# Minibinder variants against sigma-70, region 4

The target is sigma-70, region 4, from Actinomycetes.

Target sequence: MKVRVTAERSPRGWWMLESENGAVDQVRRLEHADGAIREAVAHLAGIPDADIEIEVVPVLPEGFEQAKRQAADLRAQAELLQAQAAAANRKAASALAESGLTVRDIGRLMGISPQRASQLVSSHRTD

Starting binder: MSEAARELYYEAMEAAVEAYRERRRPLTSETYKEIRRRVLEELTGGRLTDEASVERLLEEVLAAL

This is the structural model for those sequences.
Amino acid sequence: MKVRVTAERSPRGWWMLESENGAVDQVRRLEHADGAIREAVAHLAGIPDADIEIEVVPVLPEGFEQAKRQAADLRAQAELLQAQAAAANRKAASALAESGLTVRDIGRLMGISPQRASQLVSSHRTD
Amino acid sequence: MSEAARELYYEAMEAAVEAYRERRRPLTSETYKEIRRRVLEELTGGRLTDEASVERLLEEVLAAL
């Protein structure tokens, strides 16, 4: 039998637990919620403790989901900008290679290692 | 409700949950709501003012509920 238990943070550092079948308890840490409320949940359901599956669902602050979405969006934007910068570096390295420069000279001009310059020139050719 | 009254409310409600746990008595949402009603009644009536009055209220609640 699967029973959902909501966990709501109190101002005094407790997680207040309420099961959908009407049990109430409290814990200091979410990891203890299942073990703490299990006996009461099973008692109210009229079945053995072992036959209960508890799903703990924390109640999150209203602004949390919005802030999490914004952080994800900013991370995606940063990845796009990084890809654009990498593409610009490949184009710059390729232009120098077409002028006949060695990867050592390309690295010196661009402030990167010869190995990195070689990678930039190689990836552009296969792109 | 004042800051002091709010603190006493939370202290009483937290202590009630722990008292049921220590006695291995299941605490239902119905009983929890009744305890809350009693605590709020004693707060507004000026009878819940310190830890000792909380203790006395909890003894009455545990005997009645």

All structures and outcomes described here are computed predictions, with no affinity measurement behind them.

## The binder's loop and first helix

Trial 1 makes the mutation P26->I, which is predicted to stabilize the complex. In the binder's loop, proline rests against target H43, whereas isoleucine reaches both H43 and A40 on the same target helix. The branched hydrocarbon side chain probably covers this largely nonpolar surface better than the compact proline ring. This variant becomes the running best.

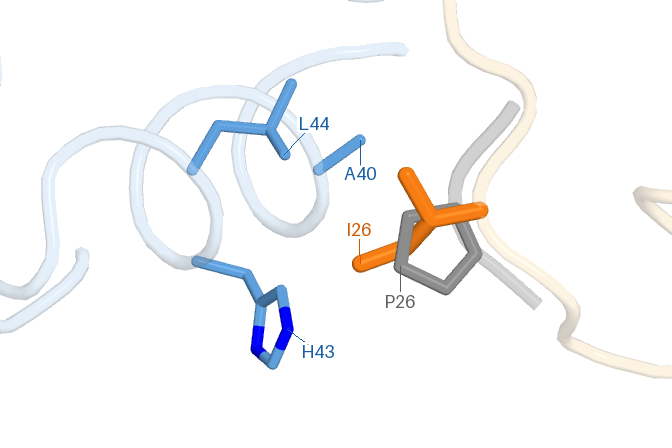
P26->I beside target A40, H43 and L44, with the old side chain in gray, the new one in orange and target residues in blue. Only one of the repeated predictions is pictured each time, with dashes for its possible hydrogen bonds; the text follows the consensus of the predictions, so the two can differ.

In trial 2, E7->Q leaves the predicted stability about the same. This residue of the binder's first helix exchanges a salt bridge to target R12 for a hydrogen bond to the same arginine. A neutral polar partner appears to serve about as well as a charged one here. The mutation is not kept.

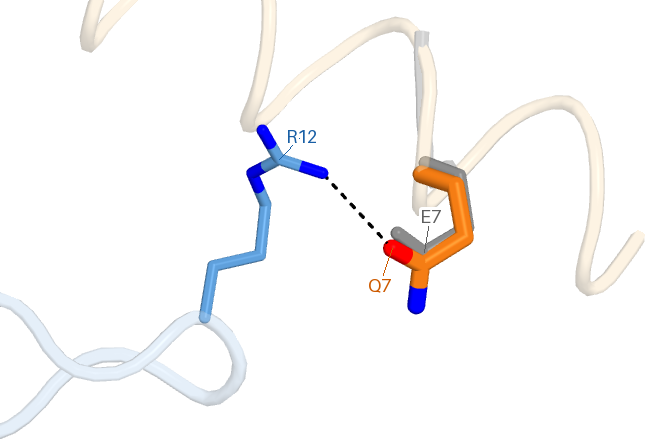
E7->Q next to target R12.

Trial 3 combines E7->D/V17->P/R21->K/Y32->W, with no appreciable predicted effect on the complex. On the first helix, D7 replaces the salt bridge to target R12 with a backbone hydrogen bond, P17 keeps valine's contact with target Q26 but not D25, and K21 preserves the salt bridge to target D25. On the second helix, W32 lies against target M16 and V24, as tyrosine does. Conserved charge at 21 and aromatic character at 32 may explain the tolerance, although proline usually strains a helix and opposing effects could cancel. The running best is unchanged.

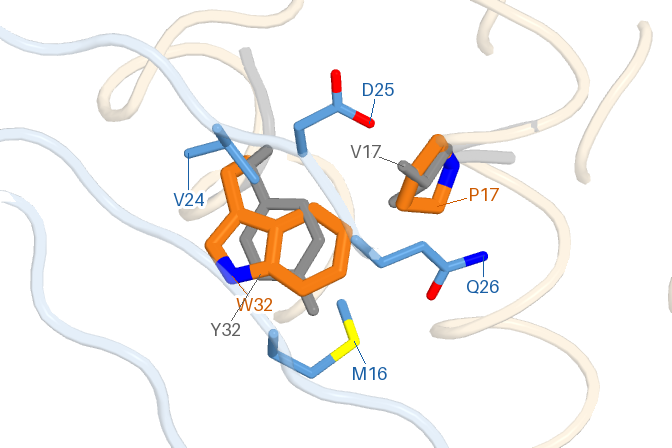
V17->P and Y32->W with target M16, V24, D25 and Q26.

## Contacts with the target's strands

The mutations of trial 4, E14->Q/R24->Q/I26->E/S29->A, are predicted to destabilize the complex severely. The variant has no reliably modelled binding position, so only the former contacts can be described. Binder E14 forms a salt bridge with target R12, lies against W14 and makes a backbone hydrogen bond to Q26. Binder S29, in the second helix, hydrogen-bonds to target E18 and, backbone to backbone, to G22, while binder R24 has no persistent partner. Removing the charge at 14, burying one at 26 against target A40 and H43, and deleting the hydroxyl at 29 could each contribute. None of these mutations is retained.

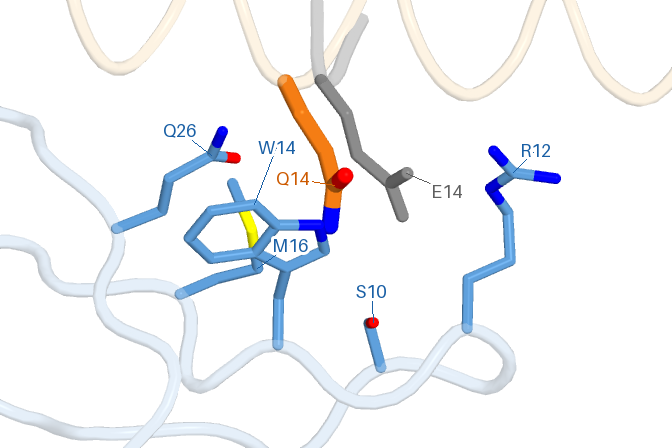
E14->Q, laid onto the earlier design's pose, with target S10, R12, W14, M16 and Q26.

Trial 5 introduces E14->Y/S29->Y and is predicted to destabilize the complex. Y14 lies against target W14 and Q26 but gives up the salt bridge to R12. Y29 leans on target E18 and V24 but lacks serine's hydrogen bond to E18. The backbone hydrogen bonds survive at both positions, which suggests that aromatic surface does not make up for the lost polar side-chain interactions. The two effects cannot be separated, and the pair is discarded.

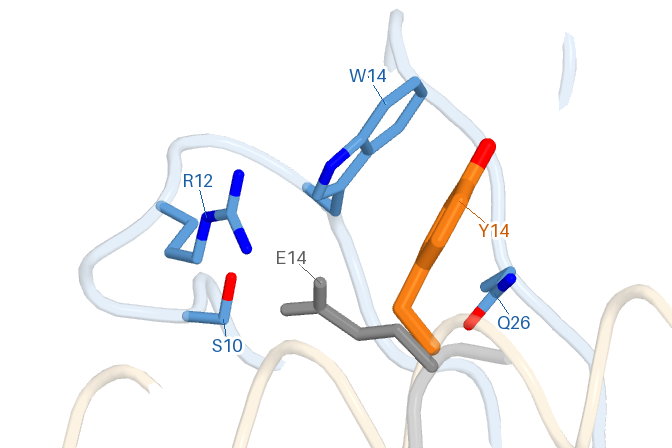
E14->Y among target S10, R12, W14 and Q26.

A large predicted destabilization follows Y10->E/E14->L/V17->N/S29->Y in trial 6. No dependable binding arrangement emerges. In the running best, binder Y10 covers target P11 and R12, and binder V17 sits against target D25 and Q26. Both become more polar, while L14 cannot pair with target R12 and Y29 again replaces the small serine. The cost may be spread over several sites, and the running best stands.

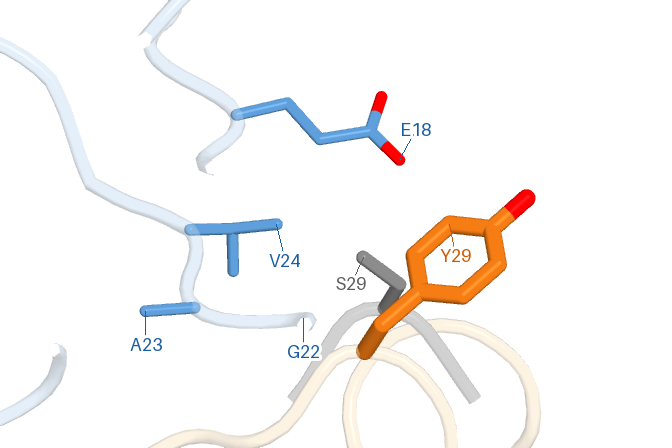
S29->Y near target E18, G22, A23 and V24.

## Around target P11 and R12

In trial 7, Y9->E/E11->L is predicted to stabilize the complex. Both positions are on the binder's first helix, and position 9 makes no lasting contact with the target in either form. Position 11 lies against target R12 before and after, without a salt bridge even as glutamate. Leucine may suit the hydrocarbon stem of that arginine better, and it favors helix formation, but E9 could also contribute. Both mutations enter the running best.

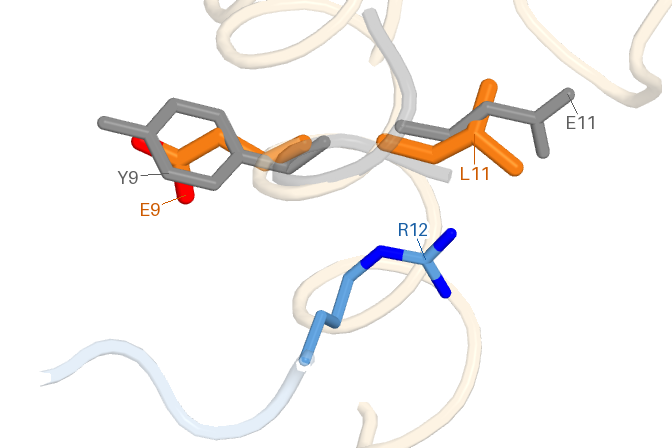
E11->L and Y9->E with target R12.

Trial 8 tests E7->Q/M13->L, and the model again predicts a more stable complex. Q7 gives up the salt bridge to target R12 and only grazes P11 and R12. Position 13, also in the first helix, stays out of steady contact, while binder E14 gains a contact with target Q26. Since E7->Q alone makes little difference in trial 2, L13 may help by adjusting the helix, but it is not tested alone and the background has changed. The pair is carried forward.

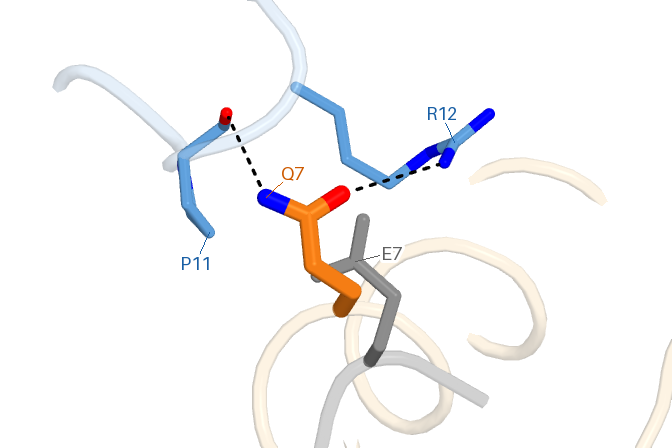
E7->Q beside target P11 and R12.

With R6->P/E14->K, trial 9 is predicted to destabilize the complex greatly. The binder can no longer be placed with confidence. In the running best, binder R6 touches target P11, and E14 hydrogen-bonds to target S10, pairs with R12 and nestles against W14, M16 and Q26. Lysine would bring a positive charge next to that arginine, and proline could distort the first helix. Either might account for the result, and neither is kept.

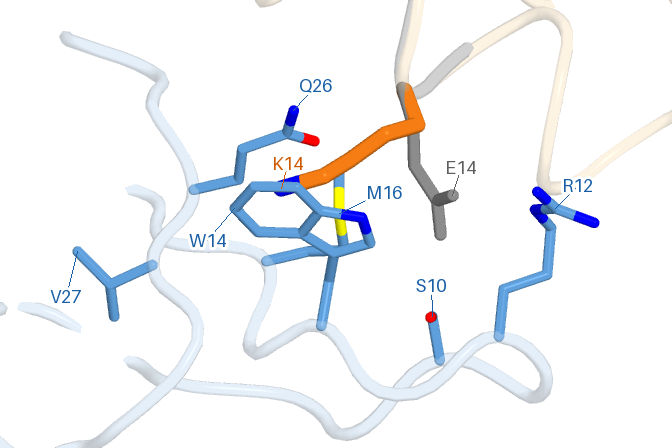
E14->K, laid onto the earlier design's pose, with target S10, R12, W14, M16, Q26 and V27.

Trial 10, A15->L, is predicted to be roughly neutral for the complex. Neither side chain at this first-helix position engages the target consistently. Hydrogen bonds from binder E14 to target S10 and from binder E18 to target Q26 disappear without an evident penalty, so they may be dispensable. The running best keeps alanine.

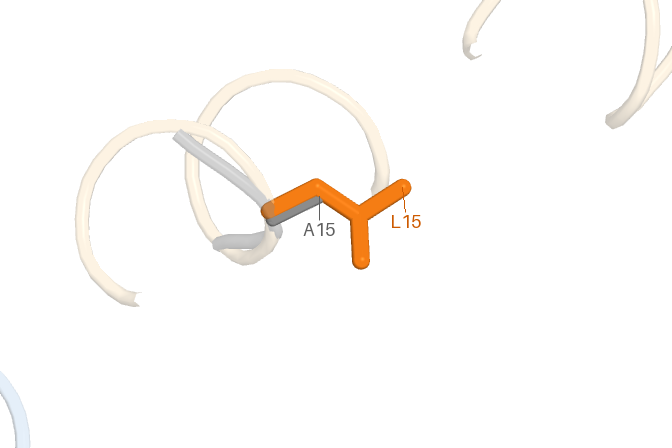
A15->L, with no target residue close enough to be drawn.

## The loop, the helices and the interface rim

In trial 11, I26->P/S29->A is predicted to destabilize the complex substantially. In the running best, I26 spans target A40, H43 and L44, whereas the restored proline merely brushes H43. A29 stays close to target G22 and keeps the backbone hydrogen bond, but has no hydroxyl to offer target E18. Binder R21 also loses a hydrogen bond to the backbone of target Q26. Trial 1 suggests that proline accounts for part of the loss, and the missing hydroxyl may add to it. The variant is set aside.

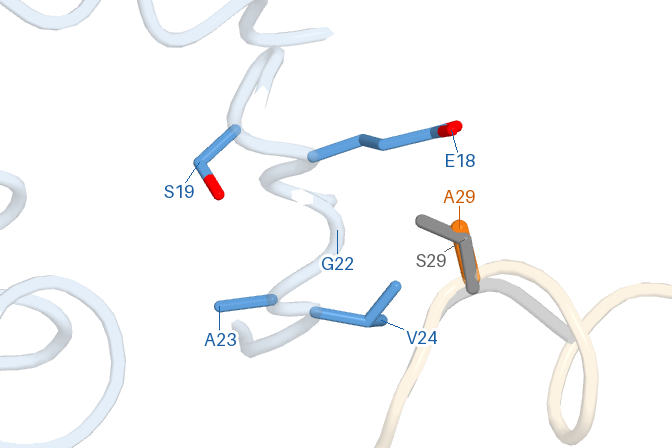
S29->A with target E18, S19, G22, A23 and V24.

Trial 12 brings together Y10->G/A15->L/L57->Y/L58->M and is predicted to stabilize the complex. Glycine leaves only a faint contact with target P11 and R12, where tyrosine covers both as well as S10. Position 15 and the third-helix positions 57 and 58 have no regular target partners before or after.

Elsewhere, binder Q7 settles against target P11, and binder E51 of the third helix gains a salt bridge to target R12. Binder E14 keeps its own salt bridge but loses its hydrogen bond to target S10 and its close packing with R12 and Q26. Removing the aromatic ring may let the arginine reach E51, although no mutation can be credited alone. All four pass into the running best.

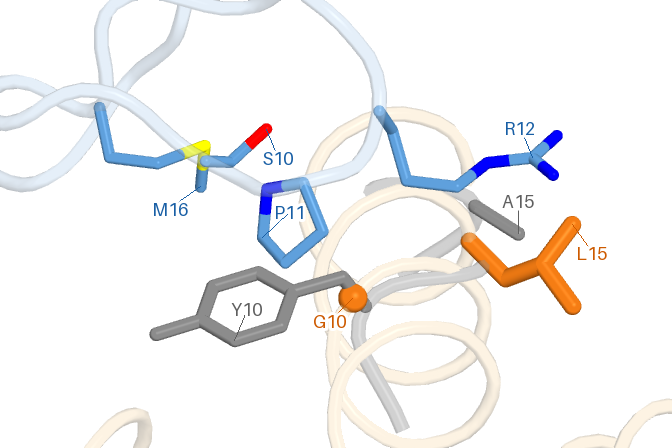
Y10->G and A15->L with target S10, P11, R12 and M16.

For R23->A/L40->R in trial 13, the prediction is a strong destabilization of the complex. The model finds no trustworthy placement for the variant. Neither R23 in the first helix nor L40 in the second holds a contact with the target in the running best, so the interface does not explain the result. A charge replacing leucine might disrupt the binder's own core. Both mutations are dropped.

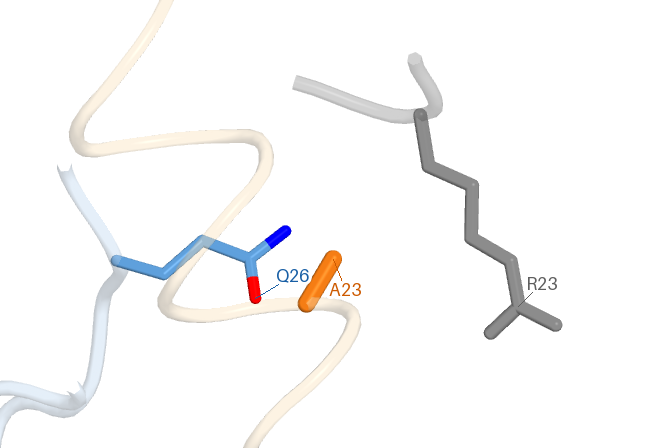
R23->A, laid onto the earlier design's pose, with target Q26.

Trial 14 changes the second helix with K33->E/G45->A, leaving predicted stability essentially unchanged. K33 only skims target E18, and E33 places a like charge near it, while position 45 has no sustained target contact. The repulsion is perhaps softened by solvent at the rim of the interface. The pair is not adopted.

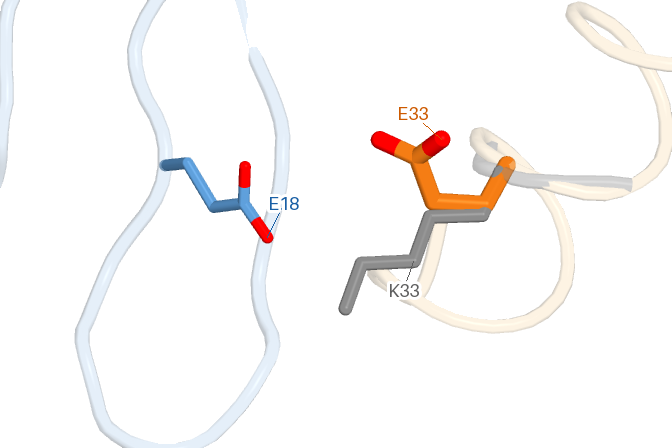
K33->E near target E18.

In trial 15, A19->S is predicted neither to stabilize nor to destabilize the complex noticeably. This first-helix position has no steady partner on the target as alanine or serine, so the added hydroxyl presumably has little to act on. Alanine stays.

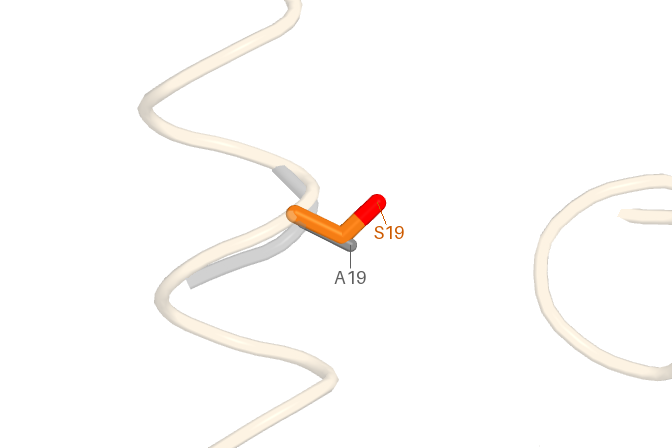
A19->S, with no target residue near enough to be shown.

The charge reversal E34->R in trial 16 likewise has little predicted effect on stability. Neither side chain at this second-helix site interacts persistently with the target, which probably explains why either charge is tolerated. The running best retains glutamate.

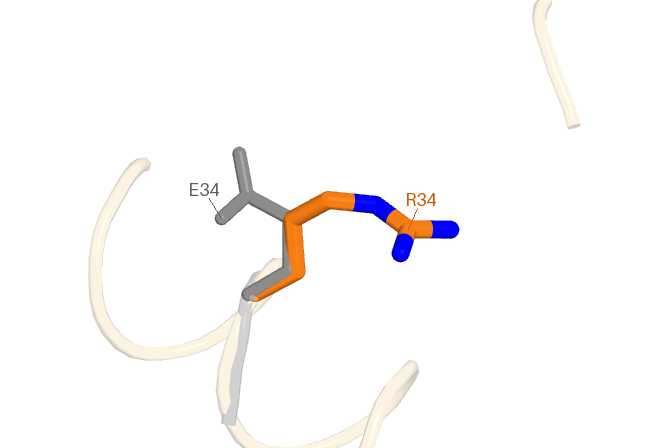
E34->R, with no target residue within drawing range.

Trial 17 pairs Q7->V/S29->H and is predicted to destabilize the complex sharply. Q7 lies against target P11 and hydrogen-bonds to its backbone, whereas valine loses both interactions and scarcely reaches R12. The salt bridge between binder E51 and target R12 also disappears. H29 keeps serine's interactions with target E18 and G22, so the visible losses cluster around P11 and R12, though a cost from histidine's bulk cannot be excluded. The variant is not kept.

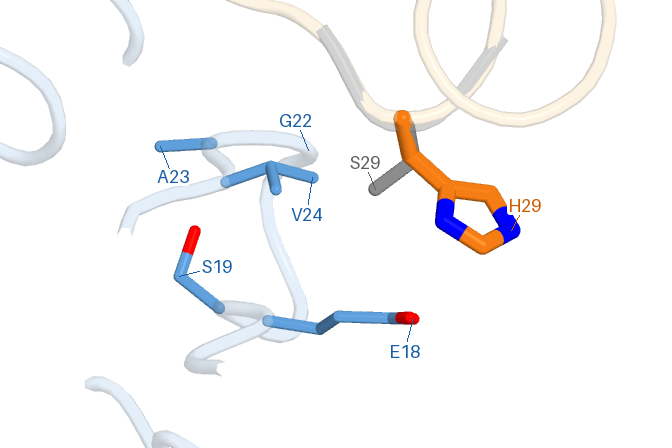
S29->H with target E18, S19, G22, A23 and V24.

## The overall best design

The best design comes from trial 12 and differs from the start by E7->Q/Y9->E/Y10->G/E11->L/M13->L/A15->L/P26->I/L57->Y/L58->M. Its interface is modelled with confidence, and its complex is predicted to be far more stable than the starting one.

Final binder: MSEAARQLEGLALELAVEAYRERRRILTSETYKEIRRRVLEELTGGRLTDEASVERYMEEVLAAL

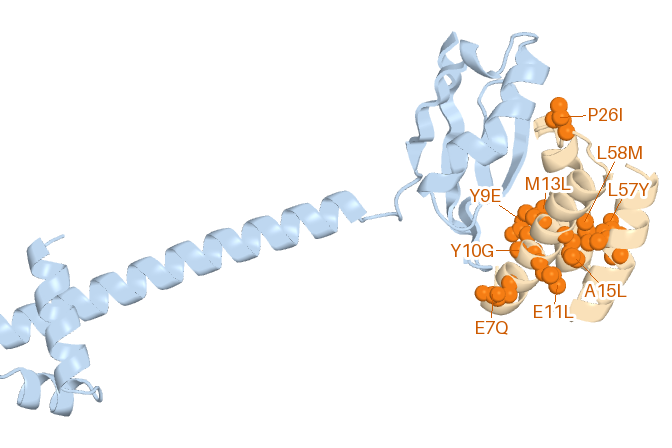
The whole final complex, with the target in pale blue, the binder in pale orange and side chains that differ from the start as orange spheres.

## What the target wants from a binder

The predictions favor a branched hydrophobic residue at binder position 26, covering target A40, H43 and L44. Isoleucine there is the only gain traced to a single mutation. Nearby, binder L27 and S29 make backbone hydrogen bonds to target V24 and G22, and the small polar side chain of S29 bonds to target E18. An aromatic residue at 32 covers target M16 and V24.

Along the first helix, the models favor glutamate at 14, paired with target R12 and lying against W14. Binder V17 rests on target D25 and Q26, and a positive residue at 21 pairs with D25. Around target P11 and R12, the best design has R6, a polar Q7, a nonpolar L11 and an acidic E51, with glycine at 10 possibly making room.

Every variant that replaces binder E14 or S29 is predicted to bind more weakly, although each carries other mutations too. The predictions also argue against proline at 26 and, less directly, against a charge at 26, valine at 7, proline at 6 and the combination R23->A/L40->R. Changes at binder positions 19, 33, 34 and 45 bring little predicted gain or loss.